# Side-chain swaps in an antibody Fv designed against Listeria p60

The target is the NlpC/P60 domain of the probable endopeptidase p60 from Listeria grayi.

Target sequence: SASFSALYAEAKKHLGKPYTWGARGPSTFDCSGFTSYVFNQVGLSLSGNSATQYANSTKISESQAQPGDLVFFNYGSGIAHVGIYIGGGQMIDAQDNGVSIDNIHGNGWGQYLVGFGRV

Starting Fv, numbered sequentially along each chain: VH: QVQLVQSGAEVKKPGASVKVSCKASGYIFELYGINWMRQAPGQGLEWMGWINKLLDKSTYADKFQGRVTFTLDTSISTAYMELSRLRSDDTAVYYCARLEEFESEPDEDGAIWGQGTLVTVSS VL: DVVMTQSPLSLPVTLGQPASISCRSSQSLVFFGGNNRLHWYLQKPGQSPQLLIYLVSNRYSGVPDRFSGSGSGTDFTLKISRVEAEDVGVYYCMQQLPGPLTFGQGTKLEIK

This is the structural model for those sequences.
Amino acid sequence: SASFSALYAEAKKHLGKPYTWGARGPSTFDCSGFTSYVFNQVGLSLSGNSATQYANSTKISESQAQPGDLVFFNYGSGIAHVGIYIGGGQMIDAQDNGVSIDNIHGNGWGQYLVGFGRV
Amino acid sequence: QVQLVQSGAEVKKPGASVKVSCKASGYIFELYGINWMRQAPGQGLEWMGWINKLLDKSTYADKFQGRVTFTLDTSISTAYMELSRLRSDDTAVYYCARLEEFESEPDEDGAIWGQGTLVTVSS
Amino acid sequence: DVVMTQSPLSLPVTLGQPASISCRSSQSLVFFGGNNRLHWYLQKPGQSPQLLIYLVSNRYSGVPDRFSGSGSGTDFTLKISRVEAEDVGVYYCMQQLPGPLTFGQGTKLEIK
């Protein structure tokens, strides 16, 4: 949709930017800082850390997920990671190597996938 | 302030069970998991497992599988650890903790441990 | 389970002198994107463990800058540039890969 197009265009501006825990952009990001920053830049409200973002979003099944939904992961102690779903099993997210596009089921991500949230 | 306050010391006989409580305050209890660790006298720290209400999930370390149960009472923001069929080598200080994942904006007080609960198992 | 091995296990240090603690893991602690999920805790006498260093080298809030961490993969080091009396206690490295969390055996630091 037009709303996703603007969101993704904003997200792509930050590809390759470094990851810093606690960072909220625009120079560096953590995972929830990236999603918040990108949403806010296009006039959509999103705040809080990844656990808060999950708790406050509408739970969406993977089969009903759309580009622009948030996608969440648990590493063993609770919600630990969040990205922006871009369709085709991919997300754009801030992770240890910076902002990148990652396969939500590949490269070890799938075992940690919790689900999707719609803002 | 964010705190985890544990129940008091317990003395038990072999074969009994013990239930340790861990009351949280100062944060939204349901958003974060609770890890349980123990430390035998003069020994290091050992992870027992965790429970997370948001994900409706518990995981137990293999060593304790079948003997330990984690539960929550969200109405009073309290986590519980119950260890059954106690042996003398279960004598330890038991800790609850909320640990950081370091993947999102830091929470106010981050990594927080309870004060510990001594459980002594003797005949 | 990931085995964490610390050395030395006992570390008597003269006040004001540097100290160094080694931690070695049985497998790489590199997780998605390259961060090593290795943390350092201090347990002062009679207290619960407190976080000092997270993700190898980042000082936690309120931790003095005389504490520093380094390393990658399987080999990690905690350094104290000038030991003070308040630094007495047992230091633990801990790995936080998915799965069982494990700690080193502990290094007891004391003033000699």
């Amino acid at each position: 949709s037009a709303s996703f197009s603007a969101l993704y265009a904003e997200a792509k501006k930050h590809l390759g930017k470094p990851y810093t825990w606690g960072a909220r952009g625009p120079s560096t990001f953590d995972c929830s800082g990236f999603t918040s920053y990108v949403f806010n830049q296009v006039g959509l409200s999103l705040s809080g850390n990844s656990a808060t973002q999950y708790a406050n979003s509408t739970k969406i099944s993977e089969s009903q997920a759309q580009p622009g939904d948030l996608v969440f992961f648990n590493y063993g102690s609770g919600i630990a990671h969040v990205g922006i779903y871009i369709g085709g099993g991919q997300m754009i997210d801030a992770q240890d190597n910076g902002v990148s596009i990652d396969n939500i089921h590949g490269n070890g991500w799938g075992q940690y996938l919790v689900g999707f949230g719609r803002v | 302030q964010v705190q985890l306050v544990q129940s008091g010391a317990e003395v038990k006989k072999p074969g009994a069970s013990v239930k340790v409580s861990c009351k949280a305050s100062g944060y939204i209890f349901e958003l974060y998991g609770i890890n349980w660790m123990r430390q035998a006298p003069g020994q290091g720290l050992e992870w027992m497992g965790w429970i997370n209400k948001l994900l409706d999930k518990s995981t137990y370390a293999d060593k304790f599988q079948g003997r330990v149960t984690f539960t929550l009472d969200t109405s009073i923001s309290t986590a519980y650890m119950e260890l059954s069929r106690l042996r003398s080598d279960d004598t330890a200080v038991y800790y609850c903790a909320r640990l950081e994942e370091f993947e999102s904006e830091p929470d106010e007080d981050g990594a927080i441990w309870g004060q510990g609960t001594l459980v002594t198992v003797s005949s | 389970d990931v085995v964490m091995t610390q050395s030395p296990l006992s570390l008597p240090v003269t006040l004001g002198q540097p100290a160094s603690i080694s931690c070695r893991s049985s497998q790489s602690l590199v997780f998605f994107g390259g961060n090593n999920r290795l943390h350092w805790y201090l347990q002062k006498p009679g207290q619960s463990p407190q976080l000092l260093i997270y993700l190898v080298s980042n000082r936690y809030s309120g931790v003095p800058d005389r504490f520093s961490g380094s390393g990658s993969g399987t080999d990690f080091t905690l350094k104290i540039s000038r030991v003070e009396a308040e630094d007495v206690g047992v230091y633990y490295c801990m790995q936080q890969l998915p799965g069982p969390l494990t700690f080193g055996q502990g290094t007891k630091l004391e003033i000699k």

All structures and outcomes here are computed predictions, and none has been checked at the bench.

## 1. VL Y54M

With the framework swap VL Y54M, the Fv is predicted to bind more weakly than the starting design, our first reference. Methionine still lies against target W21, as tyrosine does, but VH F102 loses its contact with that tryptophan. A flexible thioether may support the cluster around the indole less well than a ring does.

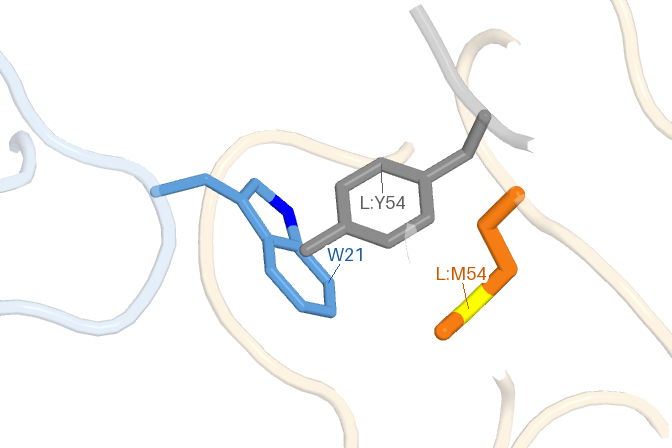
VL Y54M beside target W21, with the old side chain in gray, the new one in orange and the target in blue. Only one of the repeated predictions is pictured each time, with dashes for its possible hydrogen bonds; the text counts only contacts that most of the models share.

## 2. VH D107S

VH D107S, in CDR-H3, leaves predicted binding essentially unchanged. Aspartate only grazes target N49, and serine has no lasting contact, so the carboxylate seems dispensable. The swap is not carried forward.

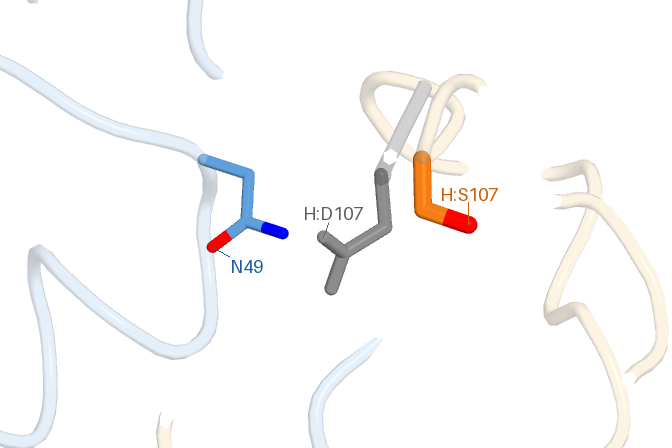
VH D107S with target N49.

## 3. VH N35S and VL Y54Q

Pairing VH N35S in CDR-H1 with framework VL Y54Q is predicted to be tolerated, and the reference stays. VH S35 gives up a marginal contact with target S77, while VL Q54 still rests on target W21. A ring at VL 54 therefore appears optional, at least in this combination.

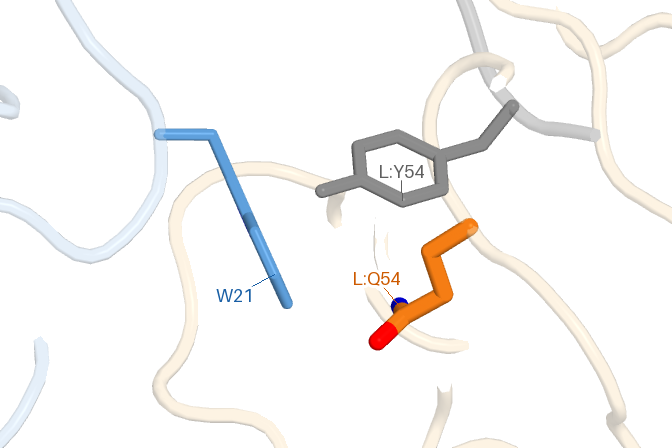
VL Y54Q next to target W21.

## 4. VH F102W

The CDR-H3 mutant VH F102W ranks about level with the reference and is set aside. Either aromatic side chain sits against target W21. There seems to be room for the larger ring, but no reward for its extra surface.

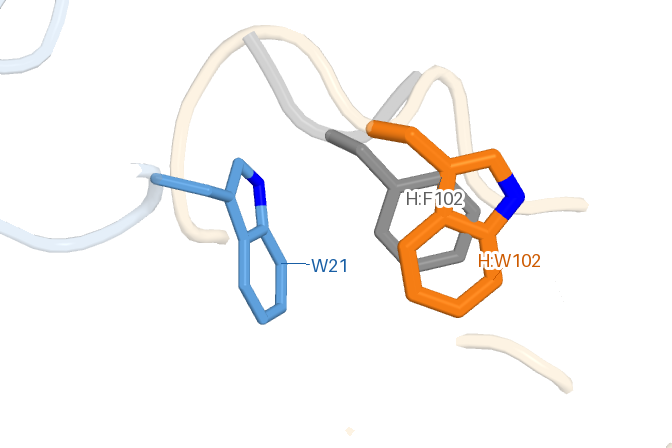
VH F102W and target W21.

## 5. VL G34R

Predicted binding is about the same with VL G34R in CDR-L1, so glycine stays. Glycine brushes target D96, whereas the arginine hydrogen-bonds to target N97 through its own backbone and forms no salt bridge. Meanwhile VL F31 and F32 lose some packing against the target's tyrosines, which may offset any gain.

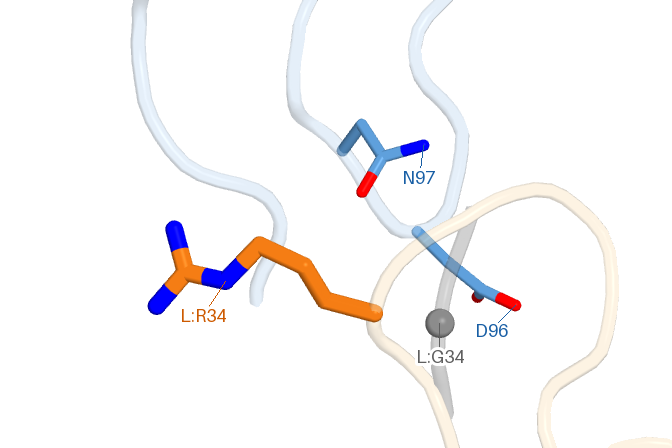
VL G34R with target D96 and N97.

## 6. VH E101D and VL F31Y

The mutant combining VH E101D in CDR-H3 and VL F31Y in CDR-L1 ranks far worse. In the reference, VH E101 hydrogen-bonds to the side chain and backbone of target S77 and touches target A80, while VL F31 lies against target Y75 and Y112. The mutant cannot be placed reliably on the target, so its contacts cannot tell us whether the shorter acid or the added hydroxyl is responsible.

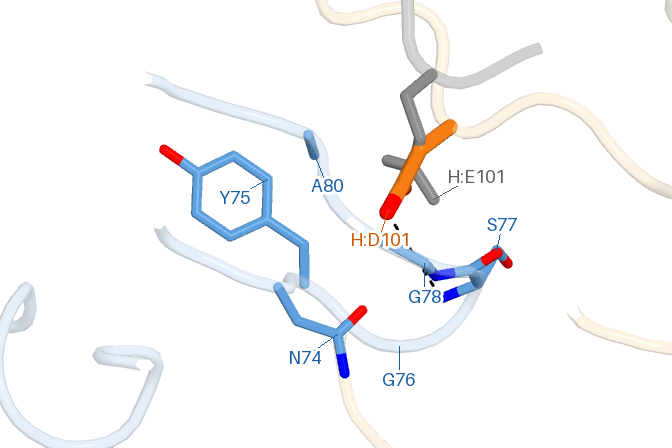
VH E101D with target N74 through G78 and A80.

## 7. VH G33L and VH E101V

VH G33L in CDR-H1 plus VH E101V in CDR-H3 is expected to give a much weaker binder. Again, no trustworthy complex emerges. Valine cannot make glutamate's hydrogen bonds to target S77, and leucine adds bulk where glycine just skims that same serine. Either could be the problem.

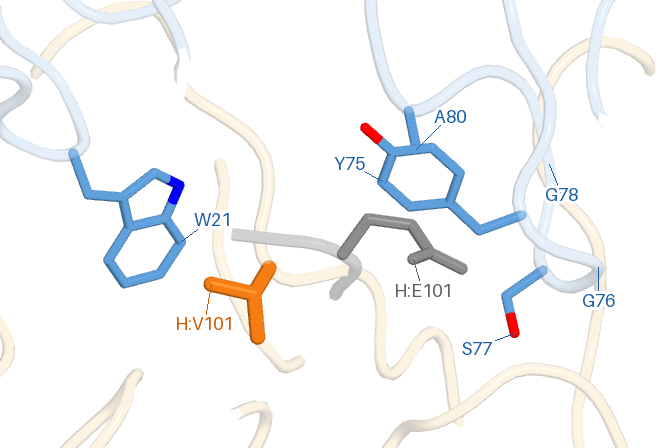
VH E101V with target W21, Y75 through G78 and A80.

## 8. VH E103F and VH P106L

Together, the CDR-H3 swaps VH E103F and P106L are predicted to be neutral, and neither is kept. Phenylalanine preserves the bond from its backbone to target Y19 and the contacts with target Y75 and A80, while removing a negative charge near target D96. Leucine takes over from proline against target W21. Any electrostatic relief may be cancelled by VH E101 letting go of target S77.

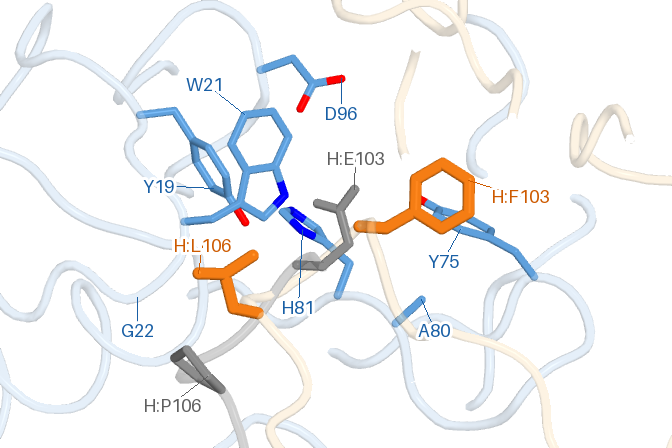
VH E103F and P106L with target residues including Y19, W21, Y75, A80 and D96.

## 9. VH W50Y and VH D107L

With VH W50Y in CDR-H2 and VH D107L in CDR-H3, the Fv is predicted to bind more tightly, and it becomes the reference. The local contacts do not explain why. Tryptophan covers target G76 and S77 and bonds to the G76 backbone, whereas tyrosine only grazes target N74 and G76 in this model. Leucine loses aspartate's faint contact with target N49.

Elsewhere, VH E100 now meets target W21 and VH E105 meets target N49, so the benefit may come from CDR-H3 settling differently. Neither swap can take the credit alone.

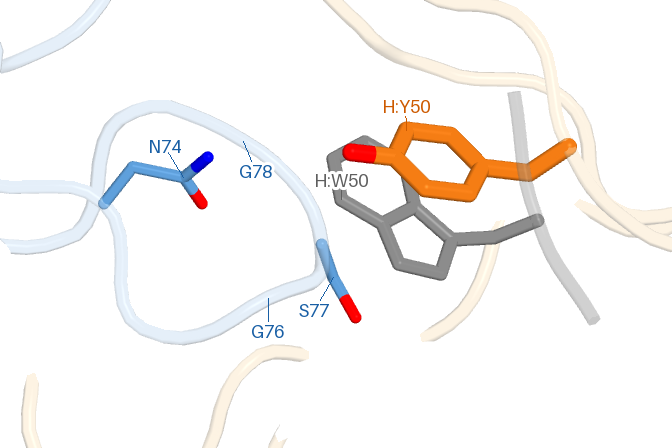
VH W50Y with target N74, G76, S77 and G78.

## 10. VH E105S

VH E105S, in CDR-H3, ranks slightly better and is carried forward. Glutamate hydrogen-bonds to target S32 and S50 but sits close to the like-charged target D30. Serine bonds to target R24, D30 and S32 and keeps touching target N49. Trading a well-bonded but repelled carboxylate for a neutral hydroxyl plausibly brings only a small net gain.

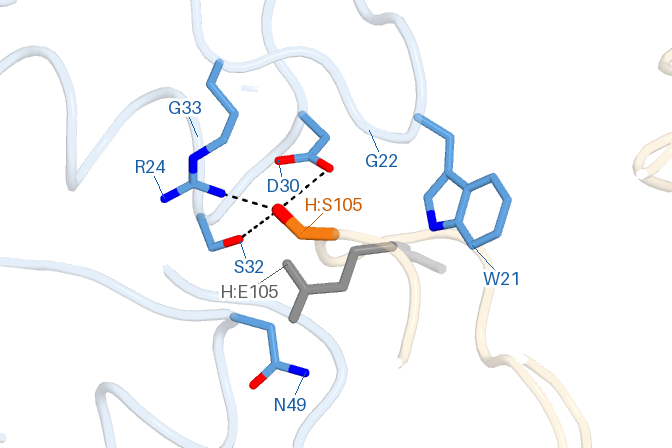
VH E105S with target residues including R24, D30, S32 and N49.

## 11. VH Y50W and VL F31G

Predicted binding is sharply reduced by VH Y50W in CDR-H2 together with VL F31G in CDR-L1. In the current reference, VH Y50 lies along target G76 and S77 and bonds to the G76 backbone; tryptophan keeps only the G76 packing. Glycine removes the VL ring that covers target Y75 and Y112. Losing that aromatic contact is a plausible cause, although the reversion may contribute too.

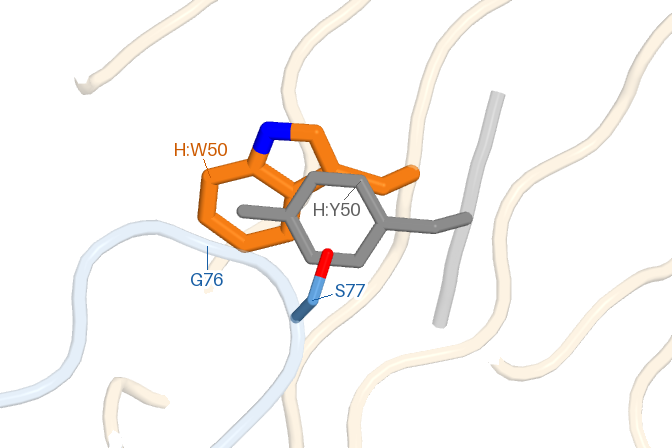
VH Y50W with target G76 and S77.

## 12. VH S105N

The CDR-H3 mutant VH S105N is expected to be a weaker binder. Asparagine leaves serine's partners, target R24, D30 and S32, and bonds to target N49, S50 and the I79 backbone instead. VH E101 also loses a hydrogen bond to target S77. The amide seems to draw the loop into a less favorable arrangement despite finding partners of its own.

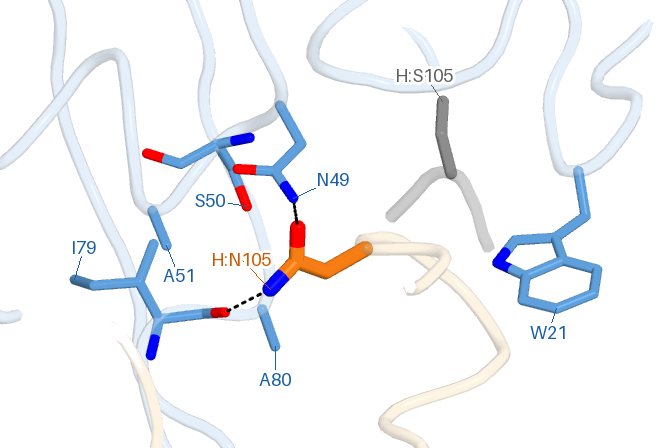
VH S105N with target N49, S50, I79 and A80, the old binder overlaid on the new pose.

## 13. VL G33N

VL G33N, in CDR-L1, ranks much like the reference and is not adopted. Glycine has only a glancing contact with target N97, while asparagine touches and hydrogen-bonds to target D96. Packing lost elsewhere, including VH Y50 against target G76, may balance the new bond.

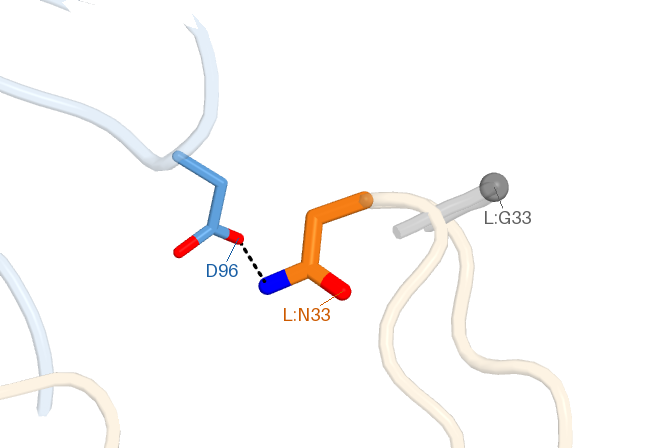
VL G33N with target D96, the old binder overlaid on the new pose.

## 14. VL G33S

At the same CDR-L1 position, VL G33S is predicted to be advantageous, and this mutant is the new reference. Serine hardly reaches target D96, so direct contact does not account for the result. In CDR-H3, VH E101 gains a bond from its backbone to target W21, and VH S104 gains bonds to target Y19 and the A80 backbone, though other contacts go. The small side chain may subtly alter how the Fv sits.

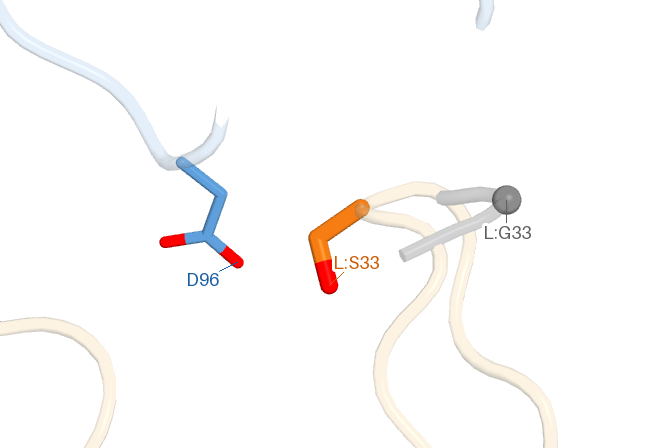
VL G33S with target D96, the old binder overlaid on the new pose.

## 15. VH S105E

Restoring the CDR-H3 glutamate with VH S105E leaves predicted binding roughly unchanged, so serine stays. Serine here bonds to target D30 and S32. Glutamate brings its charge back near target D30, but bonds to target S32 and S50 and adds packing against target C31, N49 and S50. This fits a near-even trade, with serine's earlier edge small and perhaps dependent on context.

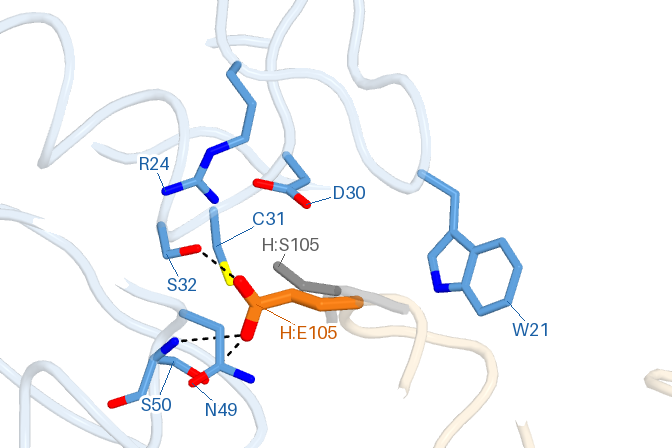
VH S105E with target residues including D30, C31, S32, N49 and S50.

## 16. VH L55W

VH L55W, in CDR-H2, is predicted to bind more weakly. Leucine nestles among target Y54, N74, G78 and I79. Tryptophan keeps those neighbors and reaches target V114 too, but the adjacent VH L54 comes away from target A51 and A55. The larger ring probably gains its reach at its neighbor's expense.

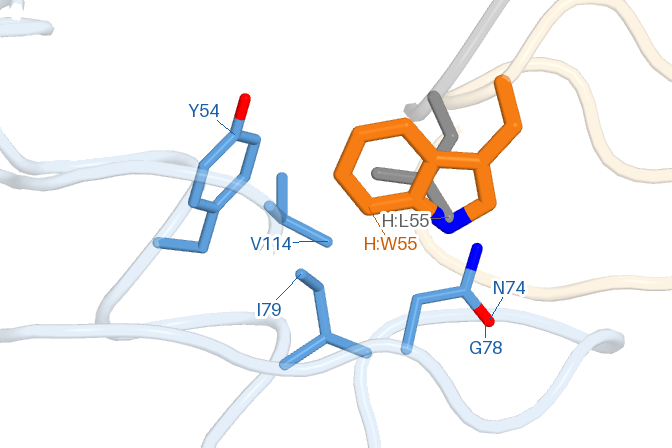
VH L55W with target Y54, N74, G78, I79 and V114.

## 17. VH L54E

The CDR-H2 swap VH L54E is predicted to be damaging. Leucine covers A51, Y54 and A55 on a target helix, while glutamate retains only target Y54, and VH L55 loses much of its packing as well. A carboxylate is likely a poor match for this patch of methyl groups and an aromatic ring.

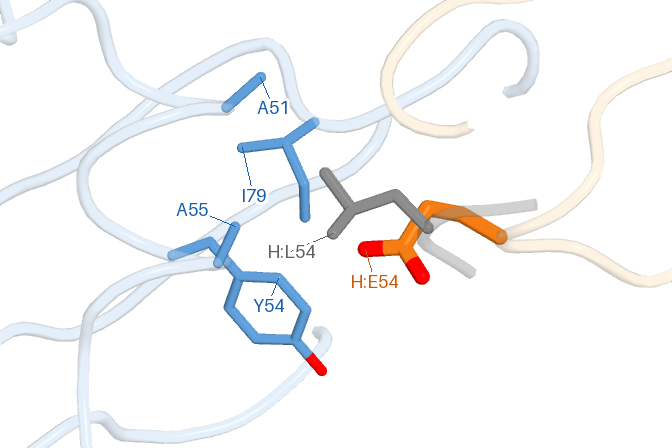
VH L54E with target A51, Y54, A55 and I79.

## 18. VH S105K and VL F32N

Combining VH S105K in CDR-H3 with VL F32N in CDR-L1 gives a mutant that ranks far worse. Lysine forms no salt bridge with target D30; it gives up serine's hydrogen bonds and lies against target W21 and G22. VL F32 spans target Y75, G108, W109 and Y112, of which asparagine keeps only W109. Both losses look costly, but their shares cannot be separated.

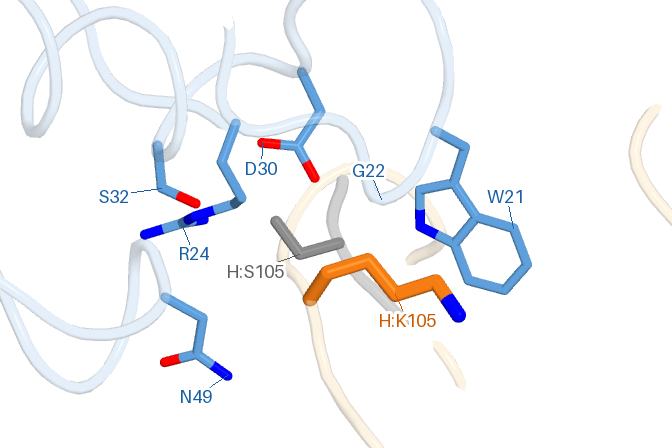
VH S105K with target residues including W21, G22, D30 and S32.

## The final design and what the target wants

The best design is mutant 14, which carries VH W50Y, E105S and D107L plus VL G33S. It ranks far better than the start, and its interface is modelled with confidence.

Final Fv: VH: QVQLVQSGAEVKKPGASVKVSCKASGYIFELYGINWMRQAPGQGLEWMGYINKLLDKSTYADKFQGRVTFTLDTSISTAYMELSRLRSDDTAVYYCARLEEFESSPLEDGAIWGQGTLVTVSS VL: DVVMTQSPLSLPVTLGQPASISCRSSQSLVFFSGNNRLHWYLQKPGQSPQLLIYLVSNRYSGVPDRFSGSGSGTDFTLKISRVEAEDVGVYYCMQQLPGPLTFGQGTKLEIK

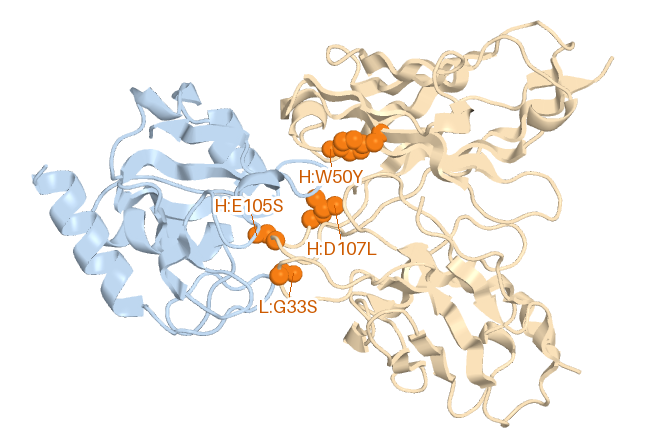
The whole final complex, with the target pale blue, the binder pale orange and the side chains that differ from the start as orange spheres.

The predictions favor nonpolar contacts from CDR-L1 and CDR-H2. VL F31 and F32, helped by VL P98, cover the target's aromatic patch of Y75, W109 and Y112. Every mutant altering either phenylalanine ranks far worse, although each carries a second swap. Leucines suit VH 54 and 55, against the target helix around Y54 and the nearby I79. Avoid an acid at the first and a bulky ring at the second.

Target W21 is surrounded by VH E100, F102 and P106 and VL Y54 and Y60. This area accepts some variation, including tryptophan at VH 102, but methionine at VL 54 is disfavored.

CDR-H3 supplies much of the hydrogen bonding, often from its backbone to target Y19 and W21. At VH 105, the models favor a small hydroxyl facing target D30 and S32, with glutamate close behind or level; asparagine ranks worse and lysine is suspect. VH E101 is safest left alone, though that evidence also comes from paired swaps.

Finally, the predictions favor VH Y50 and L107 as a pair, and serine at VL 33, apparently for indirect reasons. Extra contacts at a swapped residue do not reliably improve predicted binding, so judge each swap by what happens across the whole interface.